The target is threonylcarbamoyl-AMP synthase from Shewanella frigidimarina, an enzyme involved in tRNA modification. The site is a largely helical surface with adjoining loops, and the binder is a 123-residue nanobody.

Target sequence: MLQLQPSAVATTIQQGGVIAYPTEAVFGLGCDPDNDSAIEKLLVVKQRPWQKGLILVASSFEQLLPYLDITQLTEQQLQFAQSKWPGPFTFVMPIQSHVSKLLCGEFDSIAVRVSAHPVVRELCDTLNKPLVSTSANLAGEQPVVDAQHIITDFSDKIDALILGKLGEQRQPSTIIDARSGQILRNGS

Starting nanobody: EVQLLESGGGEVQPGGSLRLSCAASGFTFGDDVMSWYRQAPGKQREWVSTIKRDGRTAYAESVKGRFTISRDNAKNTLYLQMSSLRAEDTAVYYCAKFVFYYSGNRRSIRVYWGQGTLVTVKP

Modelled complex:
């Protein structure tokens, strides 16, 4: 397992690698959203059924455009998401037809977030695209909150650990359905 | 008011090339992103390519290596150079502009669409 600065991530992601990286509250696992083999590897490491879908994190809304069917959203619905971003809000939005089922699961939508976290932003800016995001833990285990735990438990399972500090969030992001405005998870 | 007008569509043989243009009017310069979308009959509107104001680009996997997006900020014009065209590229191609407005820390978005230009690639 490599240990990388965020600016050095591109080769690992382009080769279909799975990375661990600091986020707002916990360490996340991520990979290239356009590489099905990388997503499958991430799901195996996480022990997560593909049916559940995954989150995309980005440094800007513009990076999410390839994955979203914005024609199914009103301007007001788009504006509402923009008003929360960058920030700890995840919106469930309609997908483009090419989006992998491994990302959207059994749904016709995908969860997306524009992150304010400086490491996440630098990763996505370096890649010029979003990353797949899920918490760095096995099912039923507590989320990982420090780099040493990643080194101990994930060194033989993933390709790189991204160096950096967690953000100051204490709670997971709020999840909102962009079309209905319904809060699906309150991060209060 | 912002208006987008696409041109350059037409009928071509497989393997052919076309260059699409999108003339934008009524803009003030600001933070923006421009994209090409396409819609085949009976299908949802599909993202094709995006170019940021700083020139950074992204492409749908189905067109990567065959299509090139570019923009001329002085002329307020977006282009799509299409080559190695295939029957599955047949669609109405739409220009989209995403304009971002700032008021303090708050970011607002406006989305503008053109009326489309038809590209037909013979089977």
């Amino acid at each position: 397992m490599l240990q990388l600065q965020p600016s050095a991530v591109a080769t690992t992601i382009q080769q279909g690698g799975v990375i661990a990286y600091p986020t707002e509250a916990v360490f996340g696992l991520g990979c290239d959203p356009d590489n099905d083999s990388a997503i499958e590897k991430l799901l195996v490491v996480k022990q997560r059924p593909w049916q559940k879908g995954l989150i995309l994190v980005a440094s800007s809304f513009e990076q999410l455009l390839p994955y979203l069917d914005i024609t199914q959203l009103t301007e007001q619905q788009l504006q509402f998401a923009q008003s929360k971003w960058p920030g700890p809000f995840t919106f469930v939005m309609p997908i483009q037809s090419h989006v992998s089922k491994l990302l959207c699961g059994e749904f016709d939508s995908i969860a997306v977030r524009v992150s304010a976290h400086p490491v996440v932003r630098e990763l996505c800016d370096t890649l010029n695209k979003p990353l797949v995001s899920t918490s760095a833990n096995l099912a039923g285990e507590q989320p990982v909150v420090d780099a040493q735990h990643i080194i101990t438990d994930f060194s033989d399972k993933i390709d790189a650990l991204i160096l950096g500090k967690l953000g100051e969030q204490r709670q997971p992001s709020t999840i909102i359905d962009a079309r209905s405005g319904q809060i699906l998870r309150n991060g209060s | 008011e912002v208006q987008l007008l696409e041109s350059g569509g037409g009928e071509v043989q497989p393997g052919g090339s076309l260059r699409l243009s999108c003339a934008a009017s009524g803009f003030t310069f600001g933070d923006d992103v421009m994209s090409w979308y396409r819609q085949a009959p009976g299908k949802q509107r599909e993202w094709v390519s995006t170019i940021k104001r700083d020139g950074r680009t992204a492409y749908a996997e189905s067109v990567k290596g065959r299509f090139t997006i570019s923009r001329d900020n002085a002329k307020n014009t977006l282009y799509l150079q299409m080559s190695s065209l295939r029957a599955e590229d047949t669609a109405v191609y739409y220009c989209a502009k995403f304009v971002f407005y700032y008021s303090g820390n708050r970011r607002s978005i406006r989305v503008y669409w053109g009326q489309g230009t038809l590209v037909t690639v013979k089977p």

All structures and binding effects here are computed, not measured in a laboratory. Numbering runs sequentially along each chain, without an antibody scheme, and residues belong to the binder unless marked as the target's. Each candidate is compared with the working design, initially the starting nanobody.

Problem: With I109H, does the binder become less sticky toward the target?

Solution: Yes, it is predicted to be far less sticky. In CDR3, I109 nestles against target F61, L78, Q79 and Q82, and its backbone hydrogen-bonds to that Q79. Histidine yields no reliable pose, perhaps because a polar ring suits this partly greasy patch poorly. I109 stays.

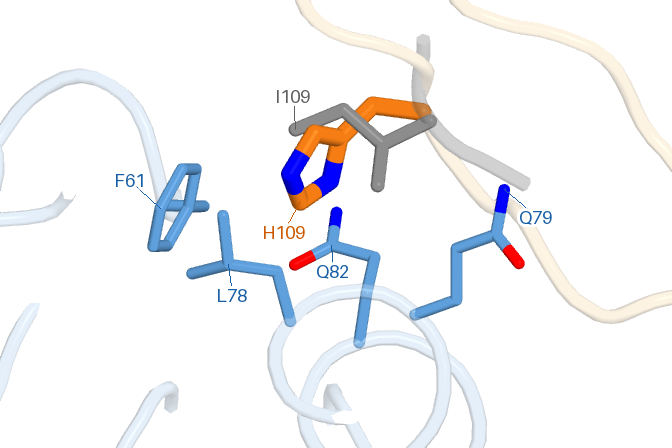
I109H beside target F61, L78, Q79 and Q82, with the old side chain gray, the new one orange and target residues blue. These views use one predicted model apiece and draw its polar contacts as dashes; the text goes by what most predictions agree on, which may be fewer bonds.

Problem: Does R110S+V111S outperform the working design?

Solution: No, its predicted binding is far weaker. In CDR3, R110 gives up a salt bridge to target E75, and V111 its glancing contacts. Framework R45 also loses target T71 and Q96. Serine probably cannot replace the charge pairing, though neither edit is isolated. Both are dropped.

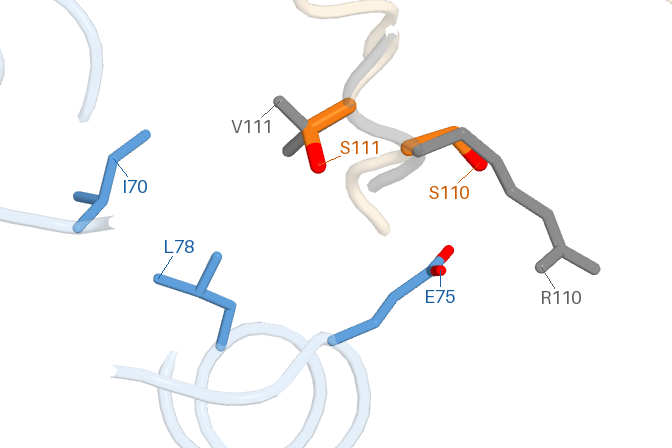
R110S+V111S with target I70, E75 and L78.

Problem: Does I109Y favor binding or disfavor it?

Solution: It strongly disfavors predicted binding and is discarded. The pose changes, and tyrosine lies against target L65 and I70, away from isoleucine's patch. The ring may be too bulky for the original space.

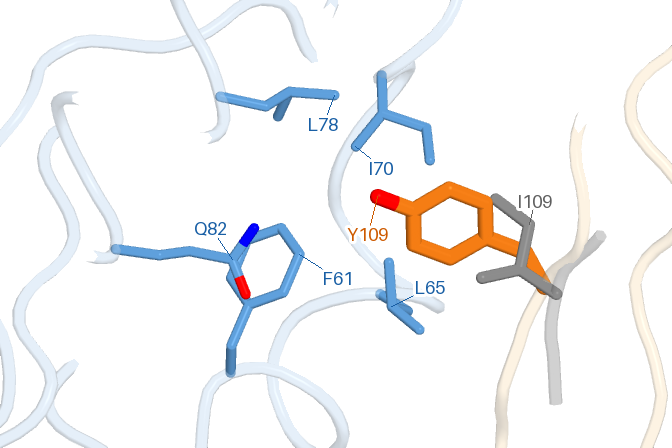
I109Y with target F61, L65, I70, L78 and Q82, the old binder overlaid on the new pose.

Problem: Is R106S+V111Y tolerated without loss of affinity?

Solution: No, much predicted affinity is lost. In CDR3, S106 rests against target S83, which arginine only grazes. Y111 improves on valine's light touch, meeting target E75 and L78 and hydrogen-bonding to the target L73 backbone. These added contacts do not explain the decline. Neither edit is kept.

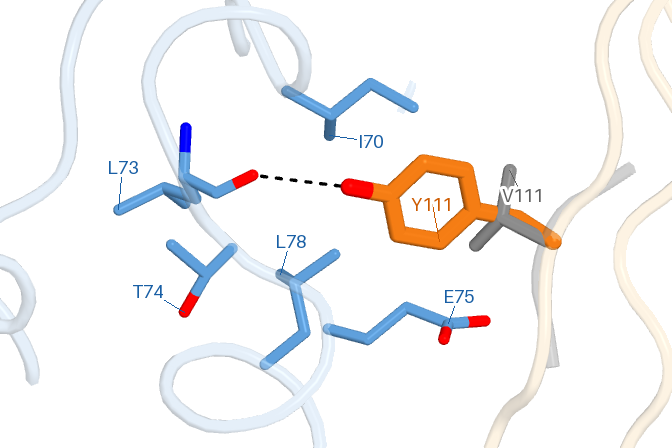
V111Y with target I70, L73, T74, E75 and L78.

Problem: Is R56Y+I109Y worse at binding than the working design?

Solution: Yes, it is modelled as far worse and is set aside. R56 in CDR2 normally hydrogen-bonds to the target D125 backbone and leans on target N128, but now no dependable pose emerges. I109Y is damaging alone, so the effect of R56Y is unclear.

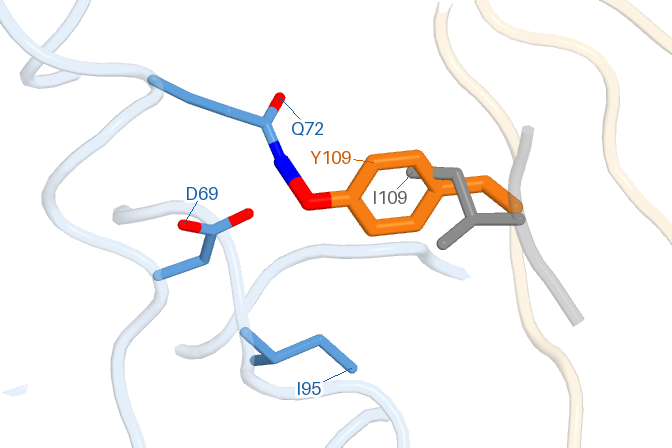
I109Y with target D69, Q72 and I95, the old binder overlaid on the new pose.

Problem: Is binding lost with R56K+F100E?

Solution: Yes, predicted binding declines sharply. The shorter K56 only brushes target D125 and N128. In CDR3, E100 loses phenylalanine's contact with target E62, possibly through charge repulsion. R53 replaces R107 as that glutamate's salt-bridge partner, and I109 slips off target F61 and L78. Either edit could be responsible, and both are dropped.

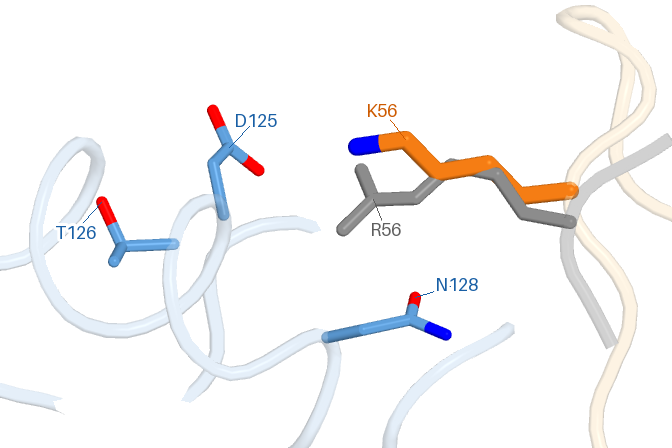
R56K with target D125, T126 and N128.

Problem: Does V33R+R56S make the binder less sticky?

Solution: Yes, far less by prediction, with no trustworthy pose. V33 in CDR1 sits against target E62. Arginine may be too large there despite its complementary charge, while serine at 56 is probably too short to reach target D125. The working design stands.

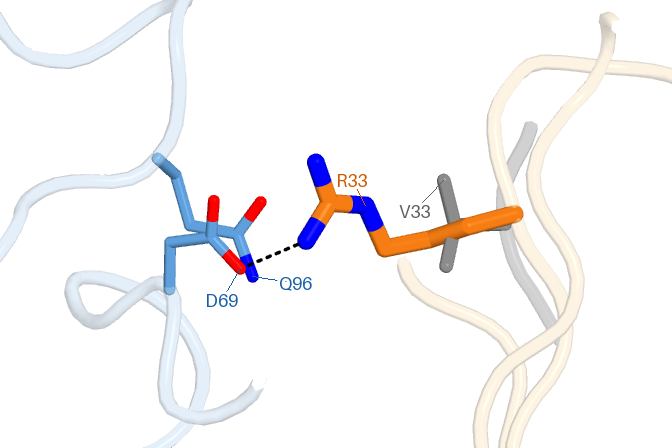
V33R with target D69 and Q96, the old binder overlaid on the new pose.

Problem: Is it fair to say that S108D outperforms the working design?

Solution: No, computed performance is on par. This CDR3 serine has no lasting target contact, and aspartate merely grazes target Q79. Target E62 loses F100 and R107 but gains K52, suggesting that its partners can be exchanged. The edit is not adopted.

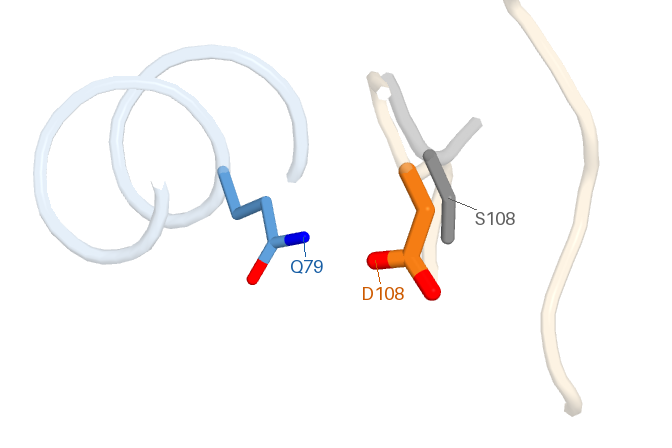
S108D with target Q79.

Problem: Does K52Y favor binding or disfavor it?

Solution: It disfavors predicted binding. This CDR2 lysine hydrogen-bonds to target N128, whereas tyrosine lies against target E62. Ring packing seems a poor exchange for that bond and a positive charge near an acidic residue. K52 stays.

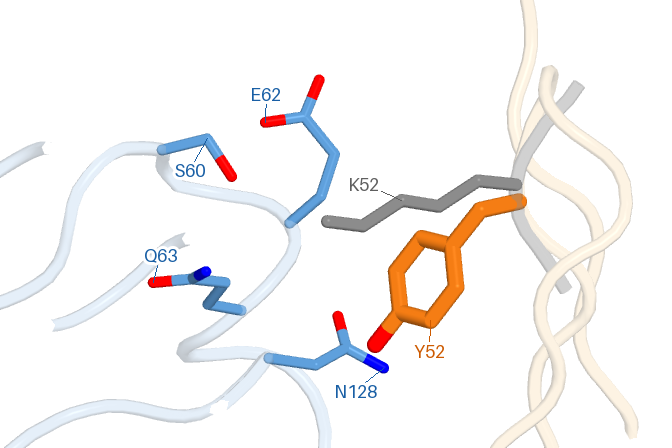
K52Y with target S60, E62, Q63 and N128.

Problem: Is K52Y+R56K tolerated without loss of affinity?

Solution: No, computed affinity falls. Y52 again trades target N128 for target E62, and K56 touches that N128 but lacks arginine's bond to the target D125 backbone. R45 and I109 also lose backbone hydrogen bonds. R56K does not rescue K52Y, and neither is kept.

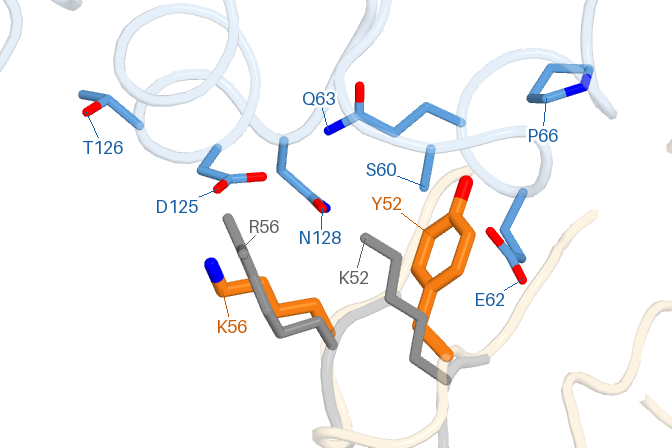
K52Y+R56K with target residues including E62, D125 and N128.

Problem: Is S103Y+N105D worse at binding than the working design?

Solution: No, it is predicted to be slightly better, and both edits enter the working design. Neither CDR3 position steadily touches the target before or after, so contacts do not explain the gain. An effect on loop shape or charge is possible.

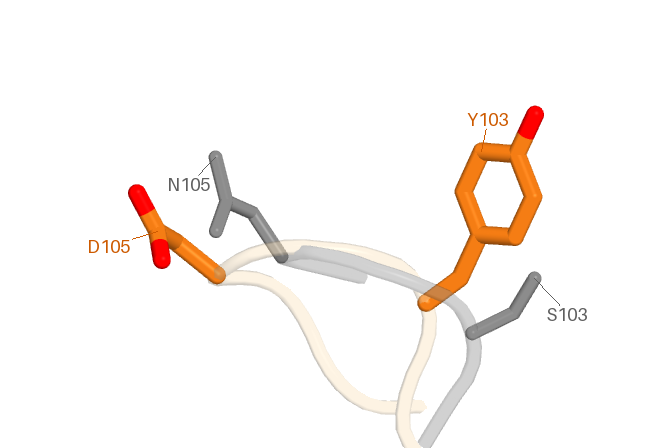
S103Y+N105D, with no target residue near enough to draw.

Problem: Is binding lost with R106G+I109F?

Solution: Yes, modelled binding drops steeply. R106, which now hydrogen-bonds to the target S83 backbone, becomes a glycine that skims target W85. F109 retains target F61, L78 and Q82 but loses target Q79. A looser loop or an oversized ring may outweigh new hydrogen bonds from Y103. Both edits are discarded.

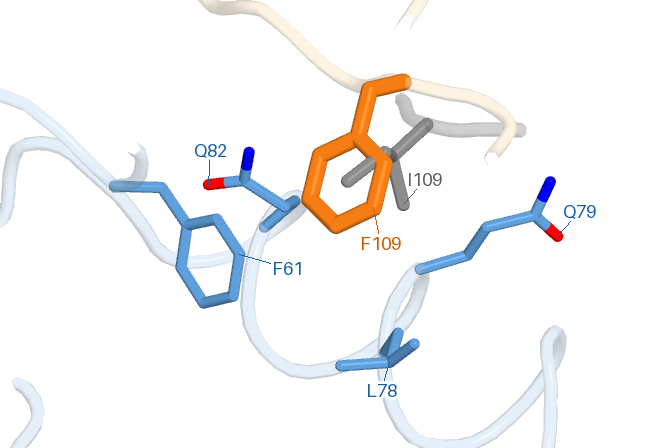
I109F with target F61, L78, Q79 and Q82.

Problem: With R107E, does the binder become less sticky?

Solution: No, it is predicted to become stickier, and the edit is carried forward. This CDR3 position swaps a salt bridge with target E62 for a hydrogen bond to target Q82. K52 gains contacts with target E62 and the target N128 backbone, framework W47 meets target L65, and D31 no longer sits near the like-charged target E62. The benefit plausibly comes from this wider rearrangement.

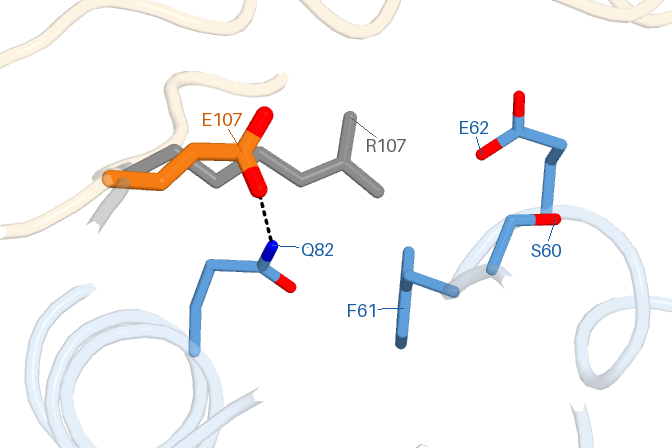
R107E with target S60, F61, E62 and Q82.

Problem: Does R53D outperform the working design?

Solution: No, it underperforms by a large predicted margin. R53 in CDR2 holds target E62 through a salt bridge, packing and a backbone hydrogen bond. Aspartate keeps none of these, probably because the two acids repel, and K52 and R56 lose hydrogen bonds to target N128. R53 stays.

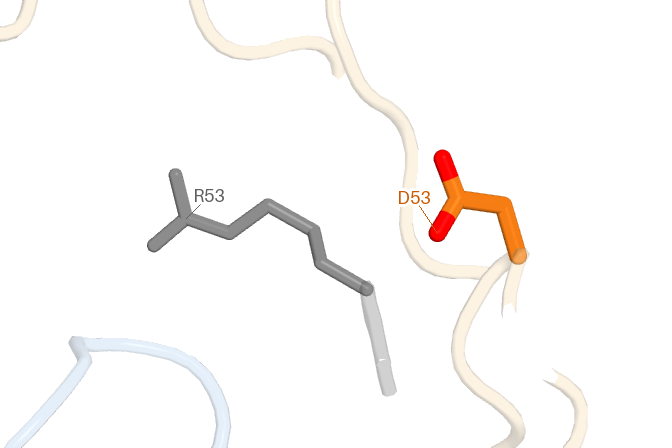
R53D, the old binder overlaid on the new pose, with no target residue near enough to draw.

Problem: Does K52R+F98Y favor binding or disfavor it?

Solution: It heavily disfavors computed binding, leaving no convincing pose. K52 spans target E62 and N128, while F98 in CDR3 covers target F61, L65 and I70. A hydroxyl may be costly on that nonpolar patch, or arginine may crowd lysine's space. Neither edit is kept.

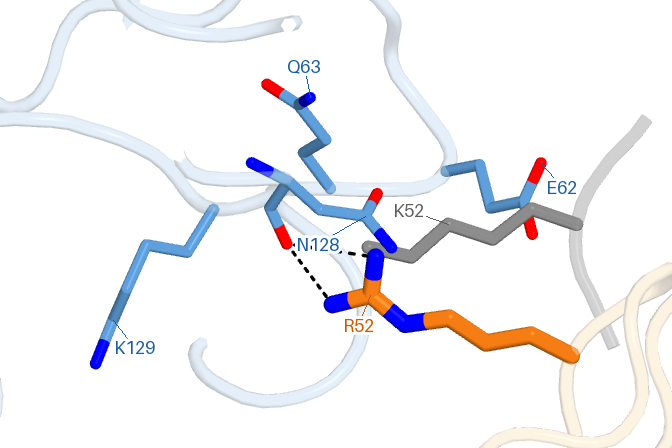
K52R with target E62, Q63, N128 and K129.

Problem: Is V33K tolerated without loss of affinity?

Solution: No, expected affinity falls greatly. Valine rests against target E62, whereas lysine gives no reliable pose. As with the earlier arginine, a long charged chain may not fit where a compact one does. V33 stays.

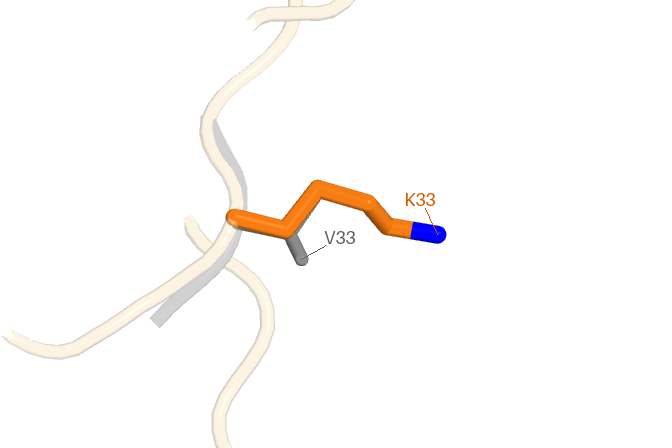
V33K, the old binder overlaid on the new pose, with no target residue near enough to draw.

Problem: Is Y102K worse at binding than the working design?

Solution: No, it is modelled as slightly better and is adopted. Neither residue at this CDR3 position keeps a target contact. R106 gains a bond to the target S83 backbone, while F98 loses target F61, and F100 and E107 lose target Q82. These mixed shifts do not clearly explain the gain.

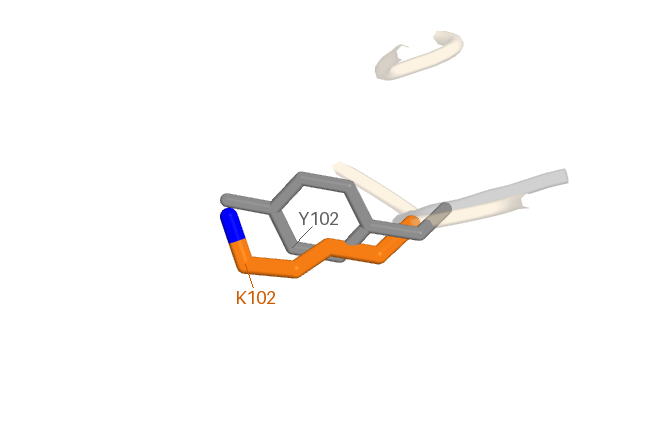
Y102K, with no target residue near enough to draw.

Problem: Is binding lost with K52Q+F98Y?

Solution: Yes, predicted binding declines severely, and the pose becomes uncertain. Glutamine removes a positive charge beside target E62, and tyrosine adds a hydroxyl to the ring that meets target L65 and I70. F98Y is a suspect in both its pairings but is not tested alone. Both edits are dropped.

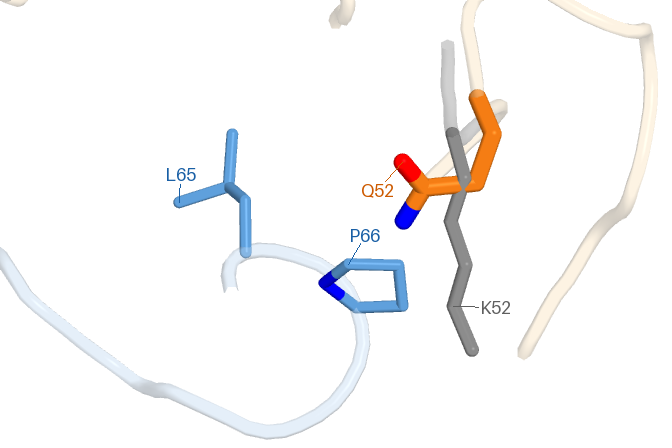
K52Q with target L65 and P66, the old binder overlaid on the new pose.

Problem: Does R106M make the binder less sticky?

Solution: No, it is predicted to be about equally sticky. Arginine hydrogen-bonds to the backbones of target S83 and K84, while methionine only brushes the former. Restored contacts, F98 with target F61 and both F100 and E107 with target Q82, may compensate. The working design keeps R106.

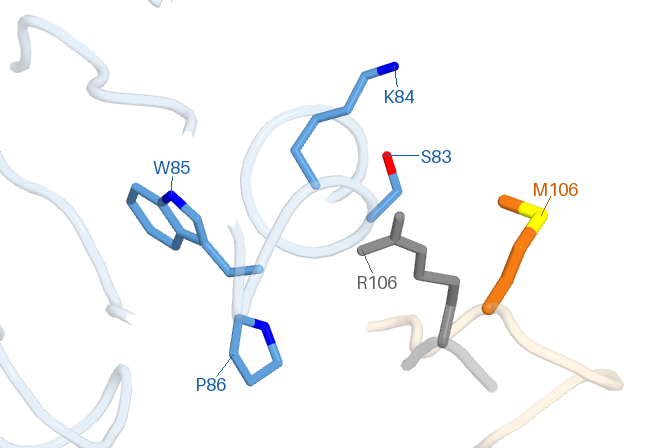
R106M with target S83, K84, W85 and P86.

The best design overall carries Y102K+S103Y+N105D+R107E. It is predicted to bind far better than the starting nanobody, with a confidently modelled interface.

Final sequence: EVQLLESGGGEVQPGGSLRLSCAASGFTFGDDVMSWYRQAPGKQREWVSTIKRDGRTAYAESVKGRFTISRDNAKNTLYLQMSSLRAEDTAVYYCAKFVFYKYGDRESIRVYWGQGTLVTVKP

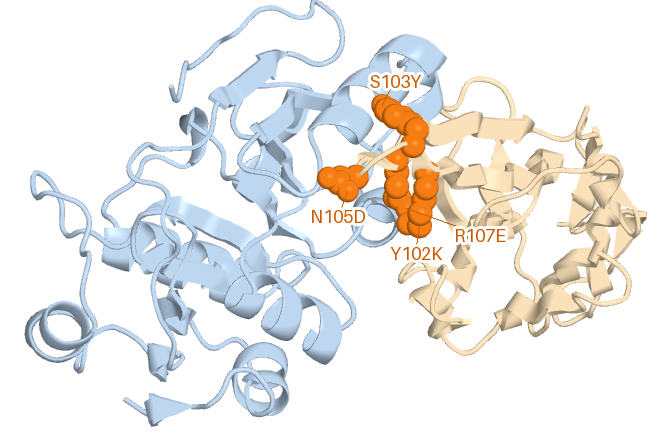
The final complex, with the target pale blue, the binder pale orange and side chains that differ from the start as orange spheres.

For this target, the predictions favor a closely fitted nonpolar center. Isoleucine at 109 suits the patch around target F61 and L78, and every candidate with a ring there fares far worse. F98 covers target L65 and I70 and is safest left as phenylalanine. The unedited framework residues Q44, R45, W47 and W113 extend the interface around target P66, D69, T71 and Q96.

Around that center, the predictions favor basic side chains that reach specific partners: R53 for target E62, K52 for target N128, R56 for the target D125 backbone and R110 for target E75, although the last two are changed only in paired edits. Near target E62, they favor a compact valine at 33 and argue against a long basic residue there, tyrosine at 52, or an acid at 53 and possibly 100.

The predicted room for improvement lies in the middle of CDR3. Glutamate is preferred to arginine at 107, and lysine at 102 and the pair of tyrosine at 103 and aspartate at 105 bring slight gains without steady target contacts of their own.